Scientist: The target is a DUF2283 domain-containing protein from Chloroflexota.

Target sequence: MWFATRTRRWSHPWLGRSDMARATYDPDADILYVMLRDGEKIERQTFLDDLRVIDHSATGVVVGVEFMCASEGVDLGDVPFARQVEDLIGRSGHSFRILV

Starting nanobody: EVQLVESGGGVVQPGGSLRLSCAASGFTFSIYNMYWYRQAAGIERELIASISRRGSALYVDSVKGRFTISRDNSENTMYLQMNSLRAEDTGLYYCAKLNVRPGEEIDLGDVTYYWGQGTLVTVSS

Structure prediction before any mutation:
Amino acid sequence: MWFATRTRRWSHPWLGRSDMARATYDPDADILYVMLRDGEKIERQTFLDDLRVIDHSATGVVVGVEFMCASEGVDLGDVPFARQVEDLIGRSGHSFRILV
Amino acid sequence: EVQLVESGGGVVQPGGSLRLSCAASGFTFSIYNMYWYRQAAGIERELIASISRRGSALYVDSVKGRFTISRDNSENTMYLQMNSLRAEDTGLYYCAKLNVRPGEEIDLGDVTYYWGQGTLVTVSS
């Protein structure tokens, strides 16, 4: 329920901020979210596993990637746009152990 | 085919302790995050704790420091140790898992949970 019902949390970085791609971290939920496409509507999700969820539009555009338990490590295996995702995580202002 | 069976509920006095169990079958337990929810009379189910497949736990503020979630993947069982129980902890306690499979693509509105039957916890003097 946490990530499936939290589409409004992804709009938080949108309000009053740059329309650029970014990574944000919720330390209470231990969720790292990487937004690749600002302003795109999320309509479908692919669960790589229970820790990694890919959000995409109805047409298959990857909108963002959700990482649960991010403090335990962030696994980029099979994550689309992994180089861009890693770069955004590095610019987030938080330190994460990247798992490959 | 998925089954979640809670047990360990009962009647305790304020300040007492209970340990709940959630026995799981019909799926690969070790690769799923697991959740405890509770429901007081007349209220929606509320999430109280979660445990990742790797054992990392999260709690809502109202139970932090009093409740401990744990799992034993070899026994396909999740636990909730509840200490310093209060009257407001009274309710039905449910374990839950997401109804998804690895690699599955799902419409956003279609994500659901599997639920157990619940086990009743009553905290009263």

All structures and binding effects here are computed predictions, not measurements.

Numbering each chain sequentially, what does E104H do? Glu104, in the binder's CDR3, makes a backbone-to-backbone hydrogen bond with target Phe47.

Colleague: The mutant ranks lower than the starting nanobody, which remains the parent sequence. It cannot be placed reliably on the target. Histidine could make the same backbone bond, so that contact doesn't explain the drop.

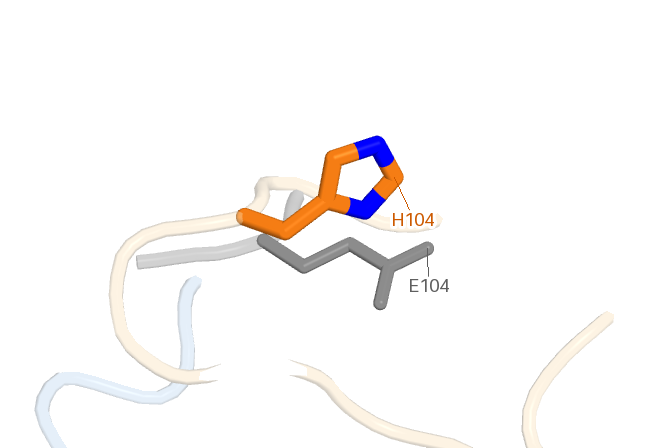
E104H is shown with the old side chain gray and the new one orange; target residues, blue in other close-ups, are too distant to appear. In every panel, a dashed line is a polar contact in that particular model; the description keeps to bonds found in a majority of the models.

Scientist: What about R53P? Arg53 in CDR2 lies against target Asp49 and Leu51, forming a salt bridge with the aspartate.

Colleague: That is predicted to be harmful, and no clear binding mode emerges. A long, flexible, positive side chain may suit this acidic patch, and proline also constrains the loop.

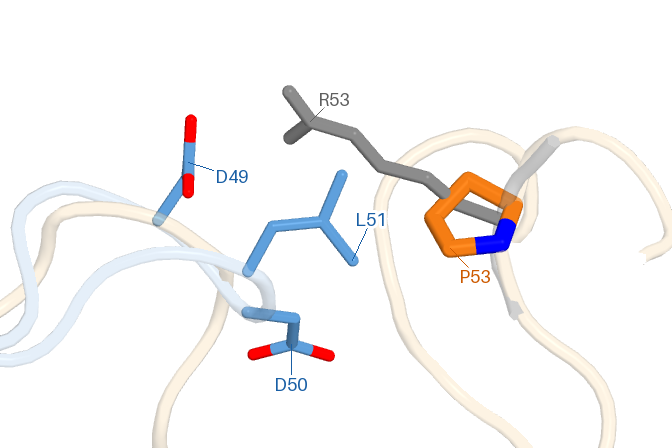
R53P is overlaid on the parent pose beside target Asp49, Asp50 and Leu51.

Scientist: Suppose R53N comes with S52T. Ser52, also in CDR2, touches target Cys69 and hydrogen-bonds to Glu72.

Colleague: The pair comes out behind in the prediction. Its placement is uncertain, and neither replacement can be blamed separately.

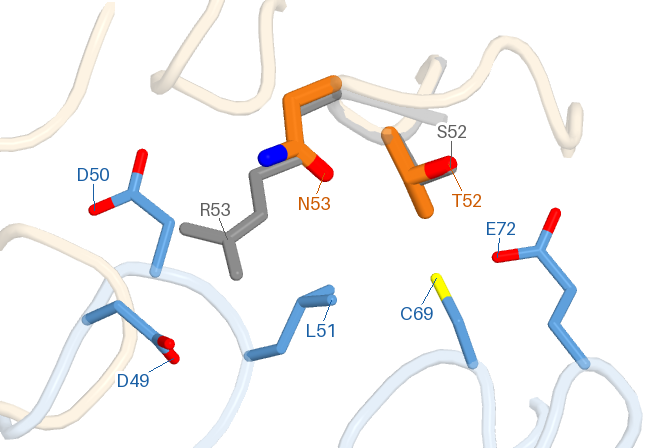
S52T and R53N are overlaid on the parent pose near target Asp49, Leu51, Cys69 and Glu72.

Scientist: And I106N? In CDR3, Ile106 pairs its backbone with target Gln45 and rests against Phe47.

Colleague: It underperforms in silico, with no dependable pose. Polar asparagine is probably a poor substitute for a hydrophobic side chain beside that aromatic ring.

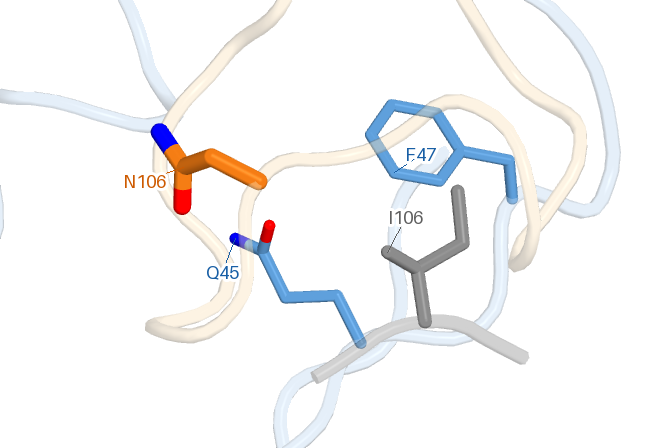
I106N is overlaid on the parent pose with target Gln45 and Phe47.

Scientist: How does R53Y fare together with L58I? Leu58 in CDR2 contacts target Ala29.

Colleague: This mutant ranks lower, and its contacts cannot be assigned. Losing arginine or moving the branch point at position 58 could matter, but the pair doesn't separate them.

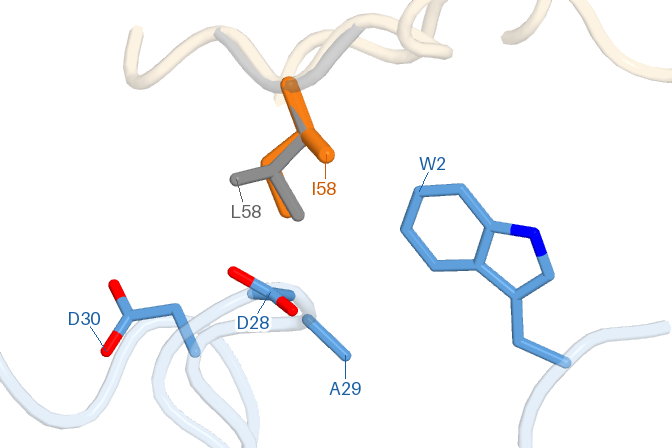
L58I is overlaid on the parent pose near target Trp2, Asp28, Ala29 and Asp30.

Scientist: Tyr113 in CDR3 only grazes target Trp2. What happens with Y113V?

Colleague: Valine is computed to be unfavorable, leaving the binding mode unresolved. Such a faint original contact offers little explanation.

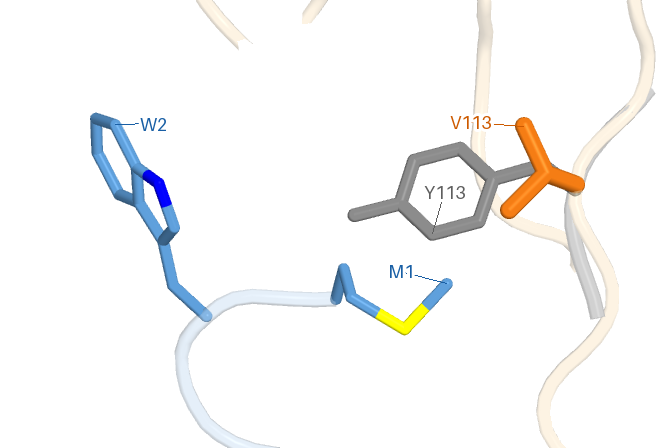
Y113V is overlaid on the parent pose beside target Met1 and Trp2.

Scientist: And Y113I, with a somewhat larger aliphatic side chain there?

Colleague: It also falls behind the parent sequence in the prediction, without a trustworthy pose. Hydrophobicity alone apparently cannot stand in for tyrosine.

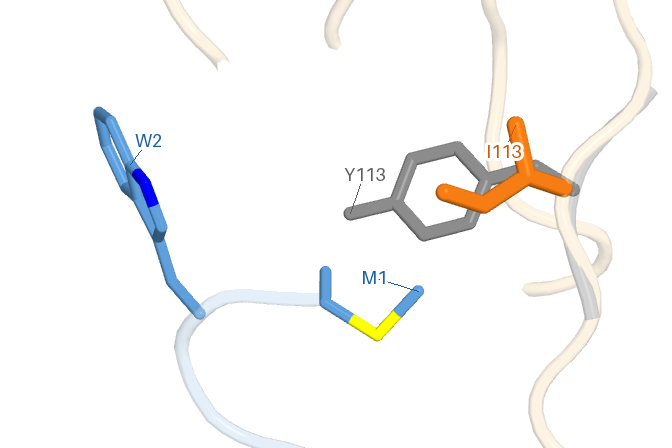
Y113I is superimposed on the parent pose near target Met1 and Trp2.

Scientist: What about a charge at that position, Y113D?

Colleague: That is predicted to be harmful too, and the placement is again unclear. Taken together, these replacements suggest that the tyrosine supports the shape of CDR3 itself.

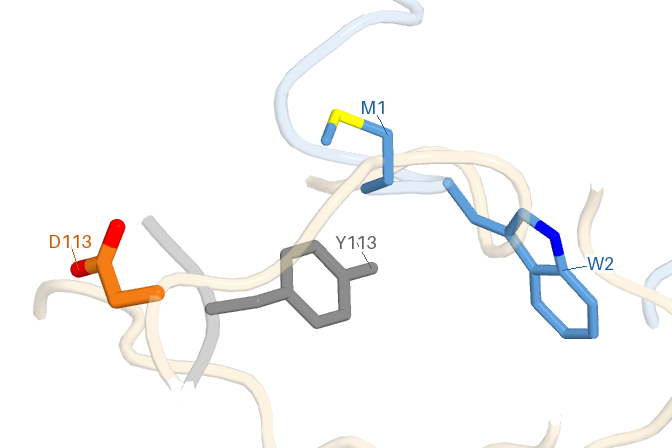
Y113D appears on the parent pose with target Met1 and Trp2.

Scientist: Back in CDR2, Ser56 sits against target Glu72, hydrogen-bonding through both backbone and side chain. What does S56Y do?

Colleague: It ranks lower and yields no convincing complex. Tyrosine likely holds its hydroxyl too far out to reproduce serine's close polar contact.

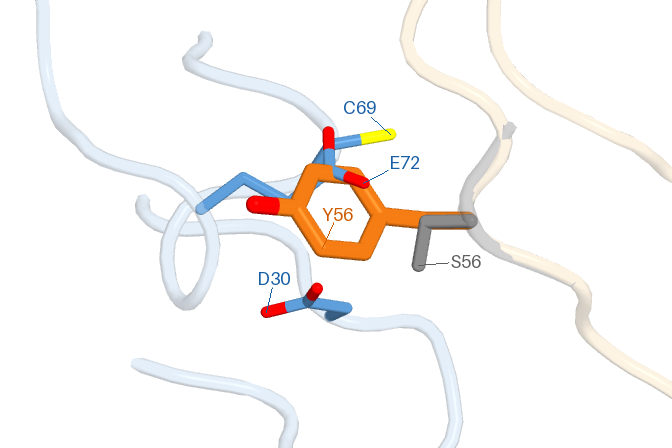
S56Y is overlaid on the parent pose near target Asp30, Cys69 and Glu72.

Scientist: Consider E105T with L108V, both in CDR3. Glu105 lies against target Arg44 in a salt bridge. Leu108 touches target Ile42, Glu43 and Gln45, pairing backbones with Glu43.

Colleague: The mutant comes out ahead in the prediction and becomes the parent sequence. Thr105 gives up the salt bridge but still touches target Arg44, and adds packing and a hydrogen bond with Thr46. Val108 keeps leucine's contacts and adds target Arg8 and Arg44. Both beta-branched residues may favor an extended backbone along this target strand, though this mutant alone cannot divide the credit.

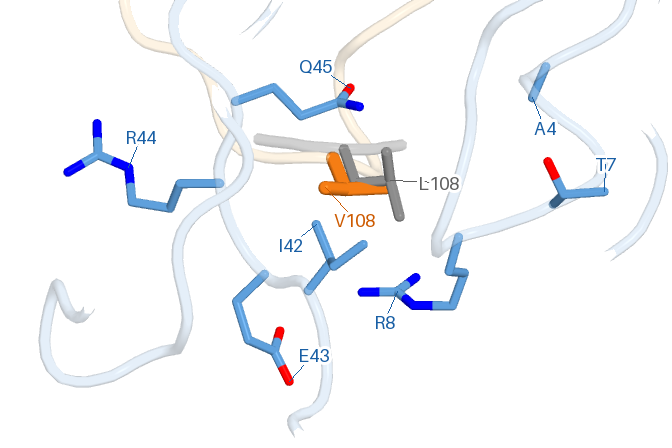
L108V is shown with target Arg8, Ile42, Glu43, Arg44 and Gln45.

Scientist: What about L58N with V111S? Binder Leu58 now touches target Trp14 and Ala29, while Val111 in CDR3 rests on target Phe47.

Colleague: Together they are computed to be unfavorable. Asn58 only brushes target Asp28 and Ala29, and Ser111 has no lasting contact. The binder shifts, and its Val108 loses target Arg8. Reduced hydrophobic packing at either position could be responsible.

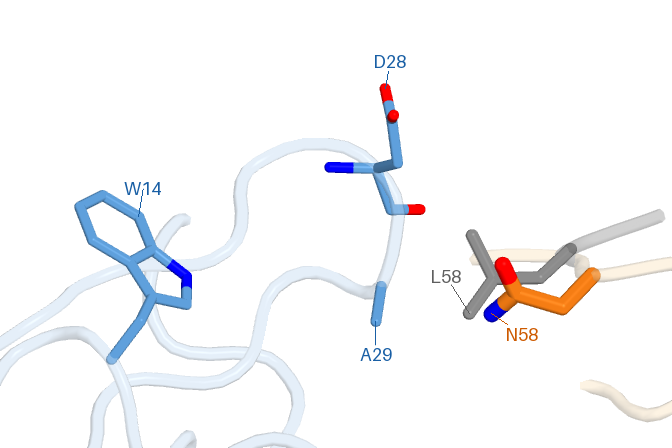
L58N is shown beside target Trp14, Asp28 and Ala29.

Scientist: And R54Y? Arg54 in CDR2 lies against target Leu51 and Glu72.

Colleague: It underperforms in silico. Tyrosine touches the same residues, but the pose moves, separating binder Arg53 from target Asp49 and binder Val108 from target Arg8 as packing partners. A positive side chain may be better suited beside the target's glutamate.

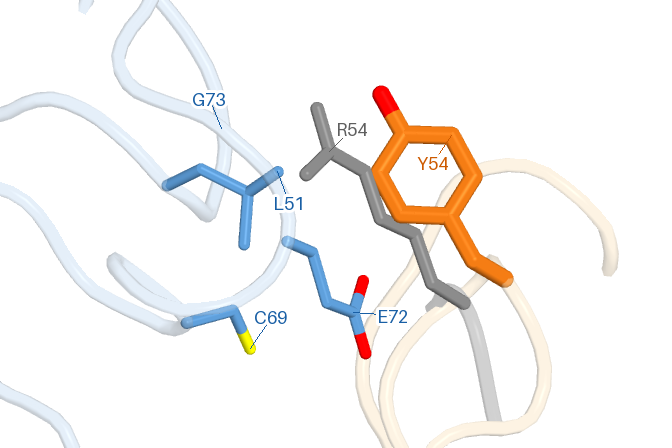
R54Y is shown with target Leu51, Cys69, Glu72 and Gly73.

Scientist: In CDR1, Asn33 touches target Asp50, hydrogen-bonding to it through its own backbone and also to the aspartate's backbone. How does N33I fare?

Colleague: It is predicted to be helpful and joins the parent sequence. Ile33 keeps its backbone bond and packing with target Asp50 and reaches Leu51, Met68 and Cys69. As the pose shifts, binder Arg53 loses its packing and salt bridge with target Asp49, and binder Val108 loses target Arg8. Covering the hydrophobic patch seems to outweigh those losses and the missing asparagine hydrogen bond.

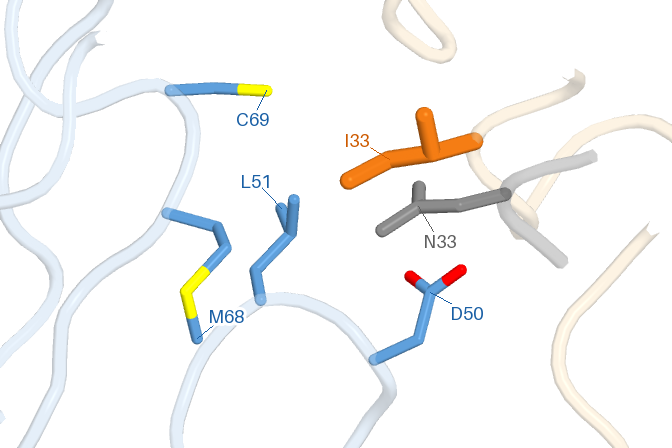
N33I is shown with target Asp50, Leu51, Met68 and Cys69.

Scientist: What does V100I do? Val100 in CDR3 contacts target Phe47.

Colleague: This mutant outperforms the parent sequence in silico and takes its place. Ile100 retains target Phe47 and also reaches Asp49, while binder Leu98 trades target Phe3 for Asp50. The extra carbon probably fills space at the interface.

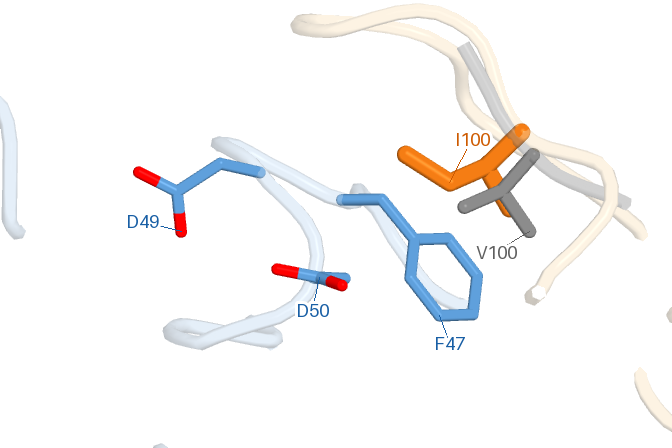
V100I is shown beside target Phe47, Asp49 and Asp50.

Scientist: And L58G on its own? Binder Leu58 still touches target Ala29.

Colleague: It ranks far lower. Glycine makes no persistent target contact. Removing the side chain likely costs nonpolar packing and may loosen CDR2.

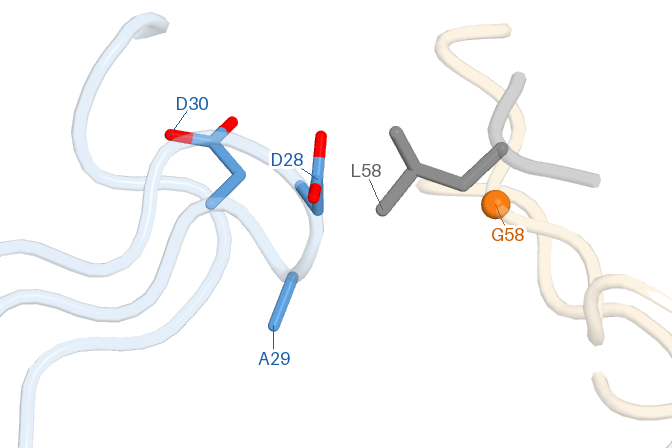
L58G is shown near target Asp28, Ala29 and Asp30.

Scientist: Suppose V108L restores leucine. Binder Val108 contacts target Ile42 through Gln45, with the backbone bond to Glu43.

Colleague: That is predicted to be harmless, ranking about level, and the parent sequence keeps valine. Leucine loses target Arg44 but preserves the rest. This hints that E105T drove the earlier paired gain, although the surrounding sequence has since changed.

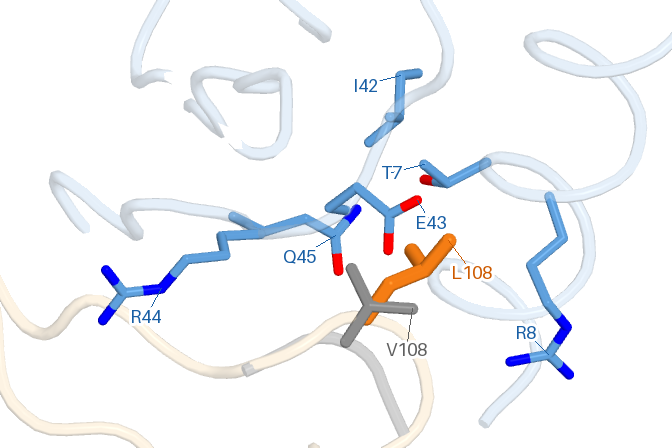
V108L is shown near target Ile42, Glu43, Arg44 and Gln45, with the parent overlaid on the mutant pose.

Scientist: What about E104P, where the binder's glutamate pairs backbones with target Phe47?

Colleague: It comes out far behind in the prediction. Pro104 holds no stable contact and the binder moves, its Tyr32 losing packing against target Asp50 and its Thr105 against target Thr46. Proline lacks an amide hydrogen and probably disrupts strand pairing. Since histidine also ranks lower, the glutamate side chain may matter as well.

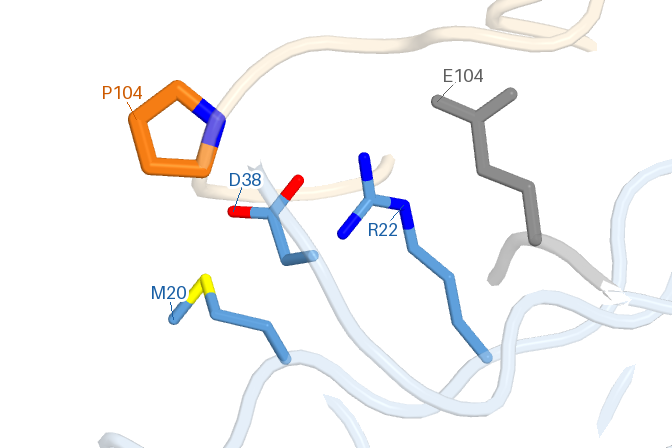
E104P is shown near target Met20, Arg22 and Asp38, with the parent overlaid on the mutant pose.

Scientist: How does R53Y do alone? Binder Arg53 now touches only target Leu51.

Colleague: It is computed to be strongly unfavorable. Tyrosine keeps that contact, but the pose shifts. Binder Ile33 picks up target Met68, while binder Leu98 and Ile100 lose target Asp50 and Asp49, respectively. With the salt bridge already absent, arginine's value may lie in its flexibility or its general attraction to this acidic region.

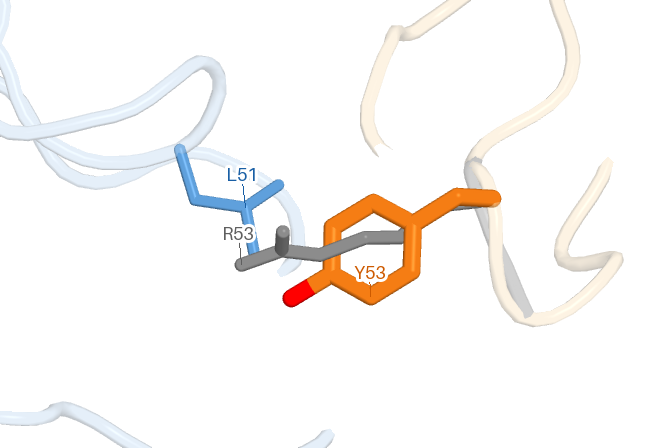
R53Y is shown beside target Leu51, with the parent overlaid on the mutant pose.

Scientist: And S52Y? Binder Ser52 hydrogen-bonds to target Glu72.

Colleague: The mutant ranks lower. Tyr52 bonds to the backbone of target Ala29 and covers Leu51, Met68 and Cys69, but the Glu72 bond disappears and binder Ile33 loses target Cys69. The ring may compete for a patch that isoleucine already occupies.

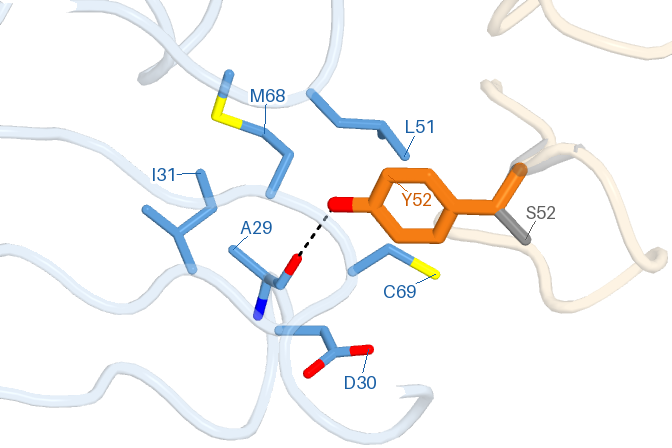
S52Y is shown near target Ala29, Leu51, Met68 and Cys69, with the parent overlaid on the mutant pose.

Scientist: Which sequence stands highest overall?

Colleague: The one carrying N33I, V100I, E105T and L108V. It ranks far above the start, with a confidently predicted interface.

Final sequence: EVQLVESGGGVVQPGGSLRLSCAASGFTFSIYIMYWYRQAAGIERELIASISRRGSALYVDSVKGRFTISRDNSENTMYLQMNSLRAEDTGLYYCAKLNIRPGETIDVGDVTYYWGQGTLVTVSS

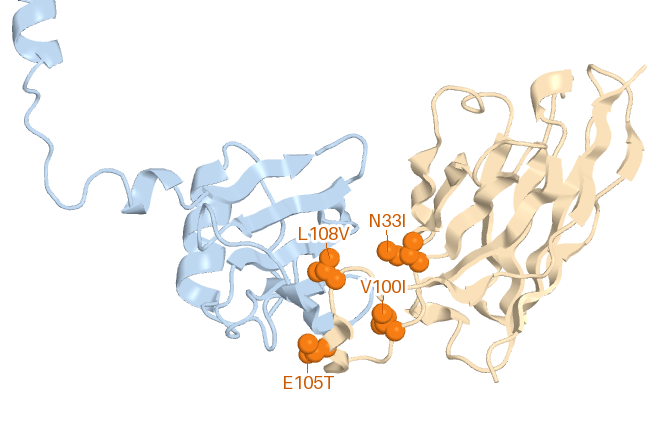
The whole complex shows the target in pale blue and the binder in pale orange, with the N33I, V100I, E105T and L108V side chains as orange spheres.

Scientist: What does this target want from a binder?

Colleague: The predictions favor a CDR3 that pairs its backbone with target Glu43, Gln45 and Phe47. Hydrophobic binder residues Leu98, Ile100, Ile106 and Val111 gather around that phenylalanine. Binder Thr105 hydrogen-bonds to target Thr46, binder Asp107 forms a salt bridge with target Arg44, and binder position 108 accepts valine or leucine.

In CDR1, they favor isoleucine at 33, against target Leu51 and Cys69. In CDR2, they favor small serines at 52 and 56 bonding to target Glu72, arginines at 53 and 54, and leucine at 58 against target Ala29.

On the binder, they argue against tyrosine at 52, 53, 54 or 56, proline at 53 or 104, histidine at 104, and stripping hydrophobic side chains from 58 or 106. They also favor keeping Tyr113, even though it has little contact with the target.